User: A tryptophan sits among the mostly helical residues of this site on a STAS/SEC14 domain-containing protein from Hyphomicrobiales. The binder is an antibody Fv, numbered sequentially along each chain.

Target: MIQILSAPDNVAAFHVAGTVTASDYDQMIPAIEEKLSDHEDIGILADLTGFEDMTGDALRRDLEYGLSKLGEFHRFKRAAVISDKQWIKAATEMTGKLFPQVEARVFHENEKSKAMEWVSAVH

Starting antibody: VH: QVQLVQSGAEVKKPGASVKVSCKVSGYSSISYAIHWVRQAPGKGLEWMGGFIPFIYVPIYAQKFQGRVTMTEDTSTDTAYMELSSLRSEDTAVYYCATLPPFERKSRSDYPWGRGTLVTVSS VL: QSALTQPPSASGSPGQSVTISCTGTSSDIGDDNYVSWYQQHPGKAPKLMIYEDSKRPSGVPDRFSGSKSGNTASLTVSGLQAEDEADYYCSSLNLNKFVSVFGTGTKVTVL

Modelled complex:
């Protein structure tokens, strides 16, 4: 399940809980595209504090969307991830090394306001 | 219930390549963080590499770096492991598996395939 | 990358306990690693018995227990039964590098 969060105009923000499905991507992708249509560069905030699992269909949608954006990763200036899970911290750091156009950072569960402030400060 | 169904046994000559498939099937969609583990006859388990959940780039064991390629086809829910420049010591049963990622709250079953015997002989 | 060290064999009579050690470097077994234990009967794929150092999957009896201290993990099988005769492997996942390594394996014999 994905819930769209209130965020500044240049940020697409989501709370992830339980199992992520393909229908969750049907909500998330248009929200991201709306921000991109209004701004040259945006931030992404993902609150993963409730994340448990992801379906195979959701993984397929994630891969398909990522591939559709290969020439546009520079438009995702900052990515804030909220989680205390060590493997999520390491996965986020690895992703940041693979896609250096995106500045990725992990925030603790009690740092949600700091994460939003940081991710919205794109130039 | 999730099942991992592997391709059948293969016989190869030294210097050839082999590509083993692993199809994920079941009643619910699950993360496809597939890992590959081999076991030579009478020997122990050896991790070859795999995907981390939600990351589409595989991590390879150093021993196999440069000889192994692991891919996933999300349209068919099938993972592949290709091992090149085969030698007689590559004779083994090759398993695909879901190895435990850490900190999963709701899942404690991590199925393995039945294995694919690859025989490399002159 | 070296395999984790396990004793080659261990044995016990029915009803007794057997403890298997699994030793690595601080980068193989430590605070940044999760240890798992697998049981393998001849001709079968391995079965997960312990994950995240000490947790049991659903359907694994509580006579199987795992622990980790320093650079050593341990599997204890109490109340040995004939079906516990198998090969046992530890494995370690590095949570920072996402690499895994298996132990050398231990053959458990029920006398």
């Amino acid at each position: 399940m994905i819930q769209i969060l209130s965020a500044p105009d240049n940020v697409a923000a989501f709370h992830v809980a339980g199992t992520v499905t393909a229908s969750d991507y049907d909500q998330m992708i248009p929200a991201i595209e709306e921000k991109l249509s209004d701004h040259e560069d945006i931030g992404i905030l993902a609150d993963l504090t409730g994340f448990e699992d992801m379906t195979g269909d959701a993984l397929r949608r994630d891969l398909e969307y990522g591939l559709s954006k290969l020439g546009e990763f520079h438009r995702f200036k900052r990515a804030a991830v909220i989680s205390d899970k060590q493997w999520i911290k390491a996965a986020t750091e690895m992703t940041g090394k693979l896609f250096p156009q995106v500045e990725a950072r992990v925030f603790h569960e009690n740092e949600k306001s700091k994460a939003m402030e940081w991710v919205s400060a794109v130039h | 219930q999730v099942q991992l169904v592997q391709s059948g046994a293969e016989v190869k000559k030294p210097g050839a390549s082999v590509k083993v498939s692993c199809k994920v099937s079941g009643y619910s969609s699950i993360s496809y963080a597939i890992h590959w583990v081999r076991q030579a006859p009478g020997k122990g388990l050896e991790w070859m590499g795999g995907f981390i959940p939600f990351i589409y780039v595989p991590i390879y064991a150093q021993k196999f770096q440069g000889r192994v390629t692991m891919t996933e086809d999300t349209s068919t829910d099938t993972a592949y492991m290709e091992l090149s420049s085969l030698r007689s010591e590559d004779t083994a049963v090759y398993y695909c598996a879901t190895l435990p990622p850490f900190e999963r709250k709701s899942r404690s079953d991590y199925p393995w395939g039945r294995g694919t015997l690859v025989t490399v002989s002159s | 990358q070296s395999a984790l060290t396990q004793p080659p064999s261990a044995s016990g009579s029915p009803g007794q306990s057997v403890t298997i050690s699994c030793t690595g470097t601080s980068s193989d077994i430590g605070d940044d690693n999760y240890v798992s234990w697998y049981q393998q009967h001849p001709g079968k794929a391995p079965k997960l018995m312990i994950y995240e150092d000490s947790k049991r999957p659903s359907g694994v009896p509580d006579r199987f227990s795992g622990s980790k201290s320093g650079n050593t993990a341990s599997l204890t099988v109490s109340g040995l039964q004939a079906e516990d005769e198998a090969d046992y492997y530890c494995s370690s996942l590095n949570l920072n590098k996402f690499v895994s390594v298996f132990g050398t394996g231990t053959k458990v014999t029920v006398l």

How do they meet?

Reply: All structures and binding outcomes here come from computational prediction, not measurement. That tryptophan, target Trp87, lies against heavy Phe54 and Phe102. The light chain meets target Gln86 and the helix beyond it, while heavy framework Asp77 forms a salt bridge with target Arg60.

User: What happens with heavy Phe54 to Ser and heavy Ser106 to Pro?

Reply: The pair is predicted to be damaging. In CDR-H2, Phe54 nestles among target Phe51, Met54, Leu59 and Trp87, while Ser106 in CDR-H3 has no regular partner. The variant cannot be placed reliably. Serine probably leaves that hydrophobic patch uncovered, though proline could also distort its loop.

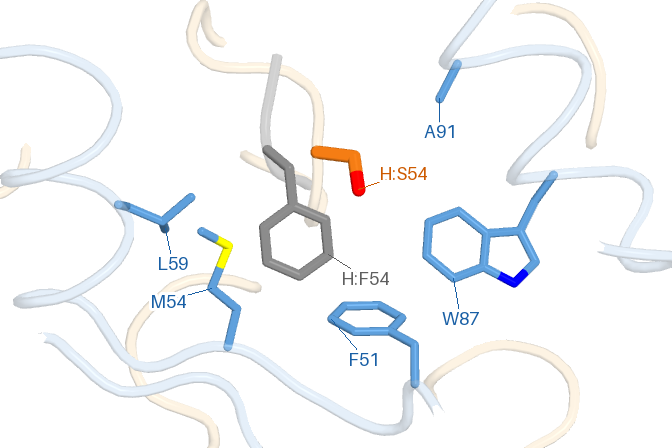
Heavy Phe54 to Ser near target Phe51, Met54, Leu59 and Trp87, with the old side chain gray, the new orange and target residues blue. The close-ups each come from a single predicted structure, whose polar contacts are dashed; the description keeps to bonds found in a majority of the models.

User: And heavy Ser29 to Tyr with heavy Phe102 to Trp?

Reply: Predicted binding is about unchanged. Tyr29 in CDR-H1 reaches target Asp53 and Met54, where serine had no lasting contact, and Trp102 keeps the contact with target Trp87. The antibody shifts, with light Tyr34 gaining target Gln86 and heavy Phe54 losing target Leu59. Gains and losses may cancel, so the starting design remains the current lead.

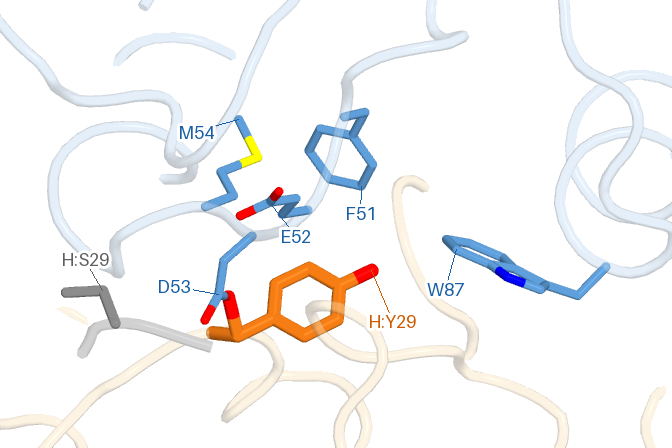
Heavy Ser29 to Tyr near target Asp53 and Met54, with the old binder overlaid on the new pose.

User: What about heavy Tyr56 to Ile and heavy Ile59 to Tyr, both in CDR-H2?

Reply: This is a poorer predicted binder, with no dependable placement. Tyr56 hydrogen-bonds to target Asp62 and rests on target Leu63, whereas Ile59 only grazes target Met94. Isoleucine cannot supply that hydrogen bond, a plausible cause, though neither swap is isolated.

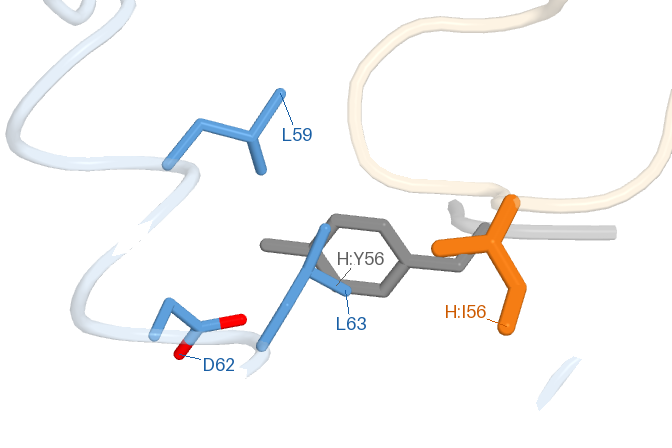
Heavy Tyr56 to Ile beside target Leu59, Asp62 and Leu63.

User: How does heavy Ile55 to Tyr fare alone?

Reply: The swap is predicted to be damaging. Ile55 sits against target Ala91, and with tyrosine no convincing complex emerges. A long ring with a polar tip may not fit against this helix.

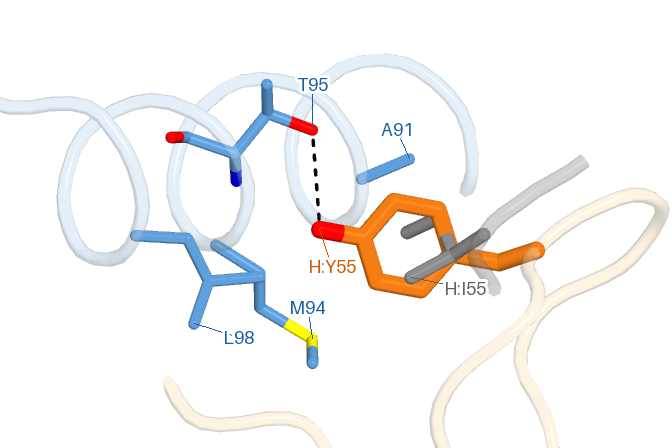
Heavy Ile55 to Tyr beside target Ala91, Met94, Thr95 and Leu98.

User: What do heavy Leu99 to Tyr and heavy Glu103 to Lys do in CDR-H3?

Reply: They give a poorer predicted binder, whose position is uncertain. Leu99 has no persistent target contact, and Glu103 only brushes target Lys85 and Trp87. Those contacts explain little, but extra bulk or reversed charge might disturb the loop.

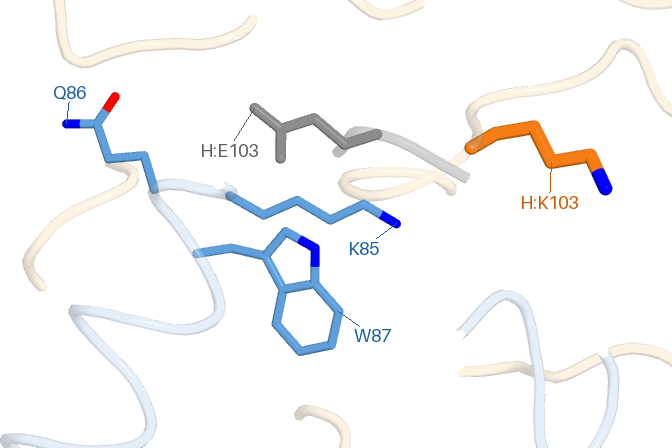
Heavy Glu103 to Lys near target Lys85 and Trp87, with the variant overlaid on the earlier pose.

User: Next is heavy Ile52 to Tyr with heavy Ser108 to Thr.

Reply: This is a far better predicted binder and becomes the current lead. Neither position, in CDR-H2 and CDR-H3 respectively, holds the target before or after. Elsewhere, backbone hydrogen bonds join heavy Phe54 to target Thr95 and light Asp31 to target Gln86. Heavy Thr74 gains target Glu64, while Phe54 loses target Leu59. The pair may work indirectly by reshaping the loops.

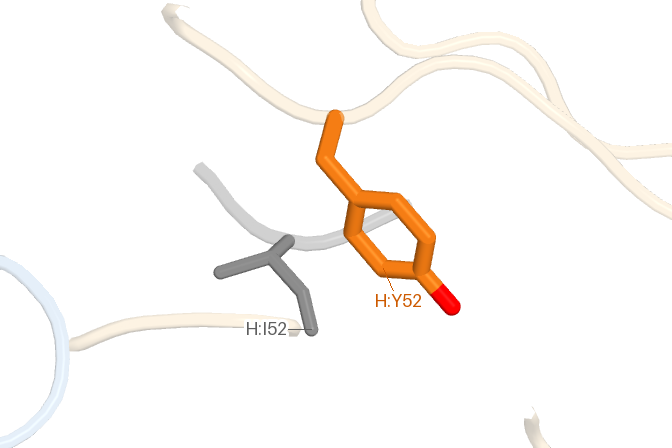
Heavy Ile52 to Tyr, with no target residue near enough to draw.

User: And heavy Ser31 to Gly with heavy Pro101 to Val?

Reply: The step is predicted to be advantageous, so both swaps carry forward. In CDR-H1, Ser31 skims target Gly56 and Arg60, and glycine skims target Gly56 and Leu59. Position 101 in CDR-H3 stays uninvolved, but heavy Tyr27 now meets target Asp57. Both swaps free the backbone, which may help the loops settle.

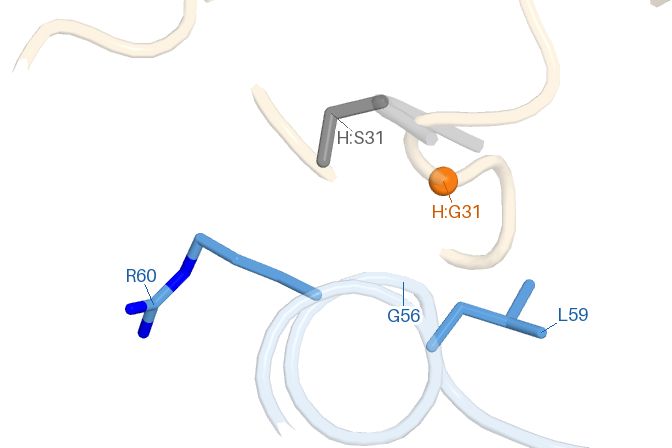
Heavy Ser31 to Gly near target Gly56, Leu59 and Arg60.

User: What if heavy Glu103 to Lys comes with light Val99 to Thr?

Reply: They are predicted to be tolerated, without displacing the current lead. Position 103 trades glancing contacts with target Lys85 and Trp87 for one with target Asp53, which loses its hydrogen bond to heavy Ser106. Light position 99 engages nothing consistently. This casts suspicion on heavy Leu99 to Tyr in the earlier pairing, although the background differs.

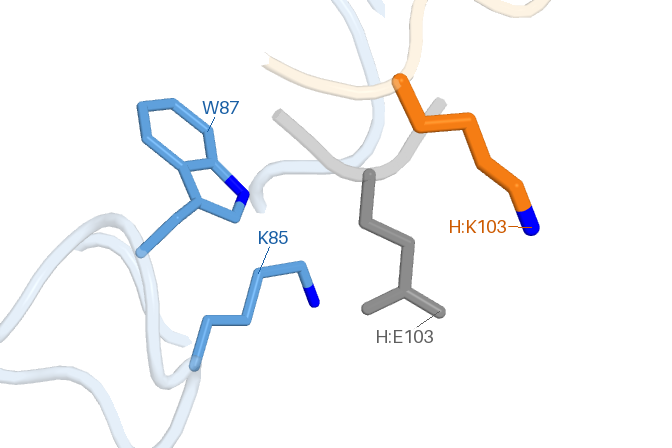
Heavy Glu103 to Lys near target Lys85 and Trp87.

User: How about heavy Ser29 to Leu and heavy Phe51 to Ile?

Reply: The result is a much poorer predicted binder. Leucine loses serine's faint contacts with target Met54, Thr55 and Gly56, while position 51 in CDR-H2 stays off the target. The antibody moves: heavy Ile30 gains target Gly56, Leu59 and Arg60, but heavy Tyr27 leaves target Asp57, and heavy Phe54 and Tyr56 stop packing against target Asp62. Either swap could be unseating the loops.

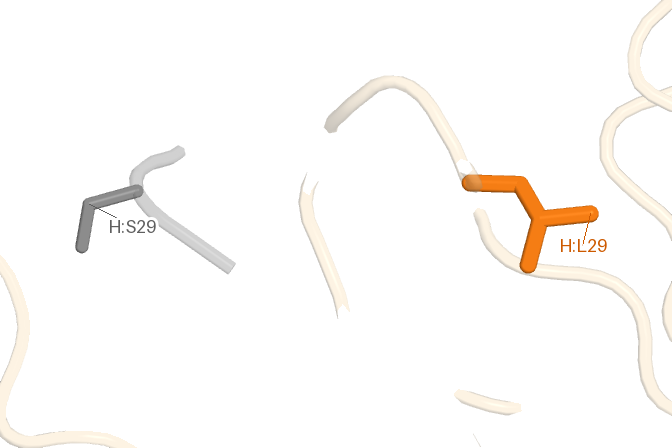
Heavy Ser29 to Leu, with the old binder overlaid on the new pose and no target residue close enough to show.

User: What follows from light Asp31 to Asn and light Lys97 to Ala?

Reply: Both together are predicted to be tolerated, and the current lead stays. Asn31 in CDR-L1 loses the backbone hydrogen bond to target Gln86, and Ala97 in CDR-L3 grazes target Met94 as lysine did. Heavy Tyr27 also leaves target Asp57. Neither charge appears essential.

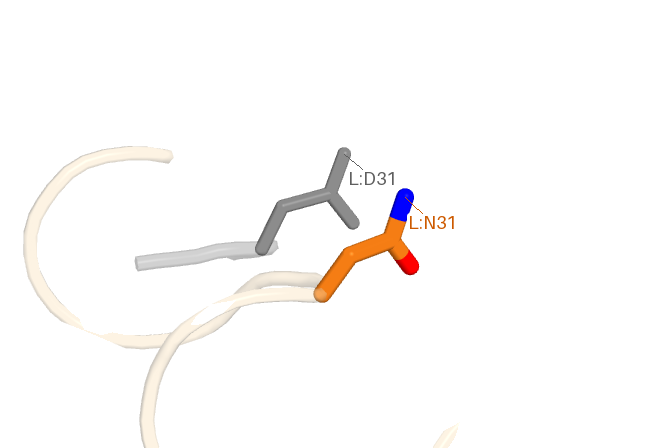
Light Asp31 to Asn, with the old binder overlaid on the new pose and no target residue within drawing range.

User: And heavy Tyr27 to His with heavy Tyr56 to Gly?

Reply: This step is predicted to be severely damaging. His27 only brushes target Asp57, where tyrosine packed. Tyr56 hydrogen-bonds to target Asp62 and covers target Leu63, Gly66 and Phe73, whereas glycine merely skims target Leu63 and Leu67. New contacts, including heavy Pro53 on target Trp87, do not compensate. Tyr56 is the likelier loss, since the previous step shed the Tyr27 contact harmlessly.

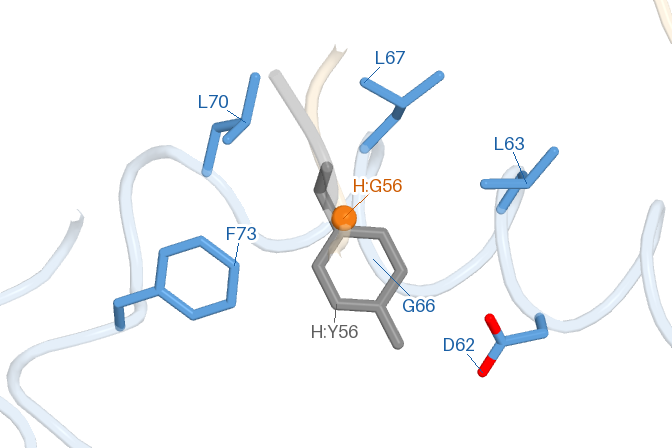
Heavy Tyr56 to Gly beside target Asp62, Leu63, Gly66 and Phe73.

User: What does heavy Ala33 to Gly do alone?

Reply: It yields a better predicted binder, the new current lead. Neither residue holds the target, but CDR-H1 rearranges its contacts. Heavy Ser29 and Tyr32 close onto target Gly56, with Ser29 hydrogen-bonding to its backbone, while heavy Tyr27 releases target Asp57. Added flexibility probably lets the loop approach a spot with no side chain in the way.

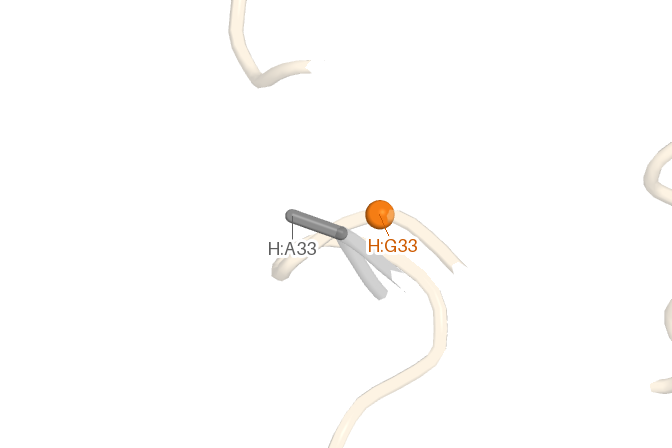
Heavy Ala33 to Gly, with no target residue near enough to appear.

User: What about light Leu95 to Ile and light Phe98 to Asn in CDR-L3?

Reply: Together they are predicted to be highly damaging. Ile95 loses leucine's contact with target Gln86. Phe98 spans target Ala90, Ala91 and Met94, but asparagine keeps only Met94, and heavy Phe54 loses its bond to target Thr95. A small polar amide seems ill suited to this nonpolar helix face, though both swaps may contribute.

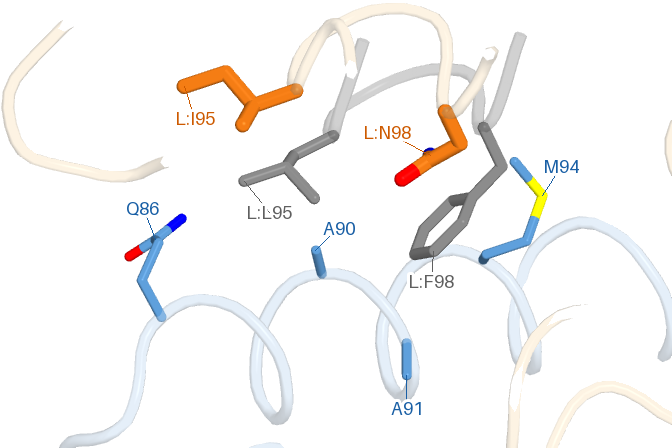
Light Leu95 to Ile and Phe98 to Asn beside target Gln86, Ala90, Ala91 and Met94.

User: And heavy Ser29 to Gln?

Reply: Glutamine makes a poorer predicted binder. Serine's packing and hydrogen bond at target Gly56 vanish, although heavy Ile30 gains target Arg60. The present loop arrangement seems to suit a short hydroxyl side chain. Tyrosine was tolerated earlier, but before that bond existed and in a shifted pose.

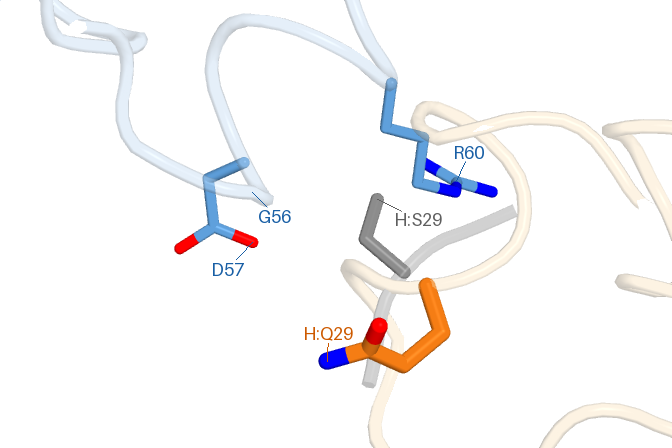
Heavy Ser29 to Gln near target Gly56, Asp57 and Arg60.

User: How does light Leu95 to Val do?

Reply: It is predicted to be tolerated, with no clear gain, so leucine stays. Valine loses the contact with target Gln86, as isoleucine did. That contact seems dispensable, which points to light Phe98 to Asn as the main problem in the earlier pair.

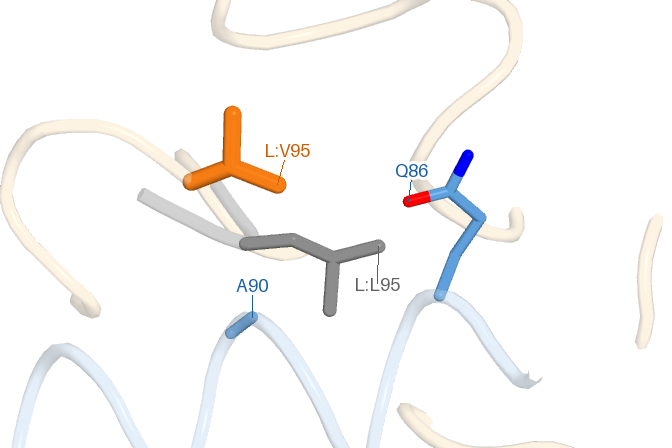
Light Leu95 to Val near target Gln86 and Ala90.

User: Which design is best overall?

Reply: The current lead is a far better predicted binder than the start, with a confidently modelled interface. It carries heavy Ser31 to Gly, Ala33 to Gly, Ile52 to Tyr, Pro101 to Val and Ser108 to Thr.

Final antibody: VH: QVQLVQSGAEVKKPGASVKVSCKVSGYSSIGYGIHWVRQAPGKGLEWMGGFYPFIYVPIYAQKFQGRVTMTEDTSTDTAYMELSSLRSEDTAVYYCATLPVFERKSRTDYPWGRGTLVTVSS VL: QSALTQPPSASGSPGQSVTISCTGTSSDIGDDNYVSWYQQHPGKAPKLMIYEDSKRPSGVPDRFSGSKSGNTASLTVSGLQAEDEADYYCSSLNLNKFVSVFGTGTKVTVL

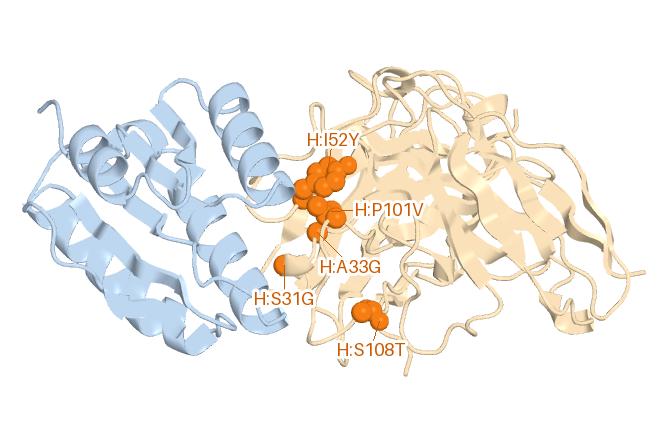
The final complex, with the target pale blue, the binder pale orange and changed side chains as orange spheres.

User: What does this target want from a binder?

Reply: The predictions favor aromatic rings on its hydrophobic patches: heavy Phe54 against target Met54, Leu59 and Trp87, heavy Phe102 against Trp87, and light Phe98 across target Ala90, Ala91 and Met94. Heavy Tyr56 suits a mixed patch, bonding to target Asp62 while covering Leu63 and Phe73. These preferences are inferred from contacts and paired swaps.

Single swaps favor compact, nonpolar isoleucine at heavy 55, and serine at heavy 29 with glycine at heavy 33, bringing CDR-H1 onto target Gly56. Around these, heavy Asp77 and Lys105 pair with target Arg60 and Glu52, and light Asp32 bonds to target Gln86, though none is varied.

The predictions argue against removing the rings at heavy 54, heavy 56 or light 98, and against tyrosine at heavy 55 or glutamine at heavy 29. They favor keeping those anchors and tuning the loop residues that support them.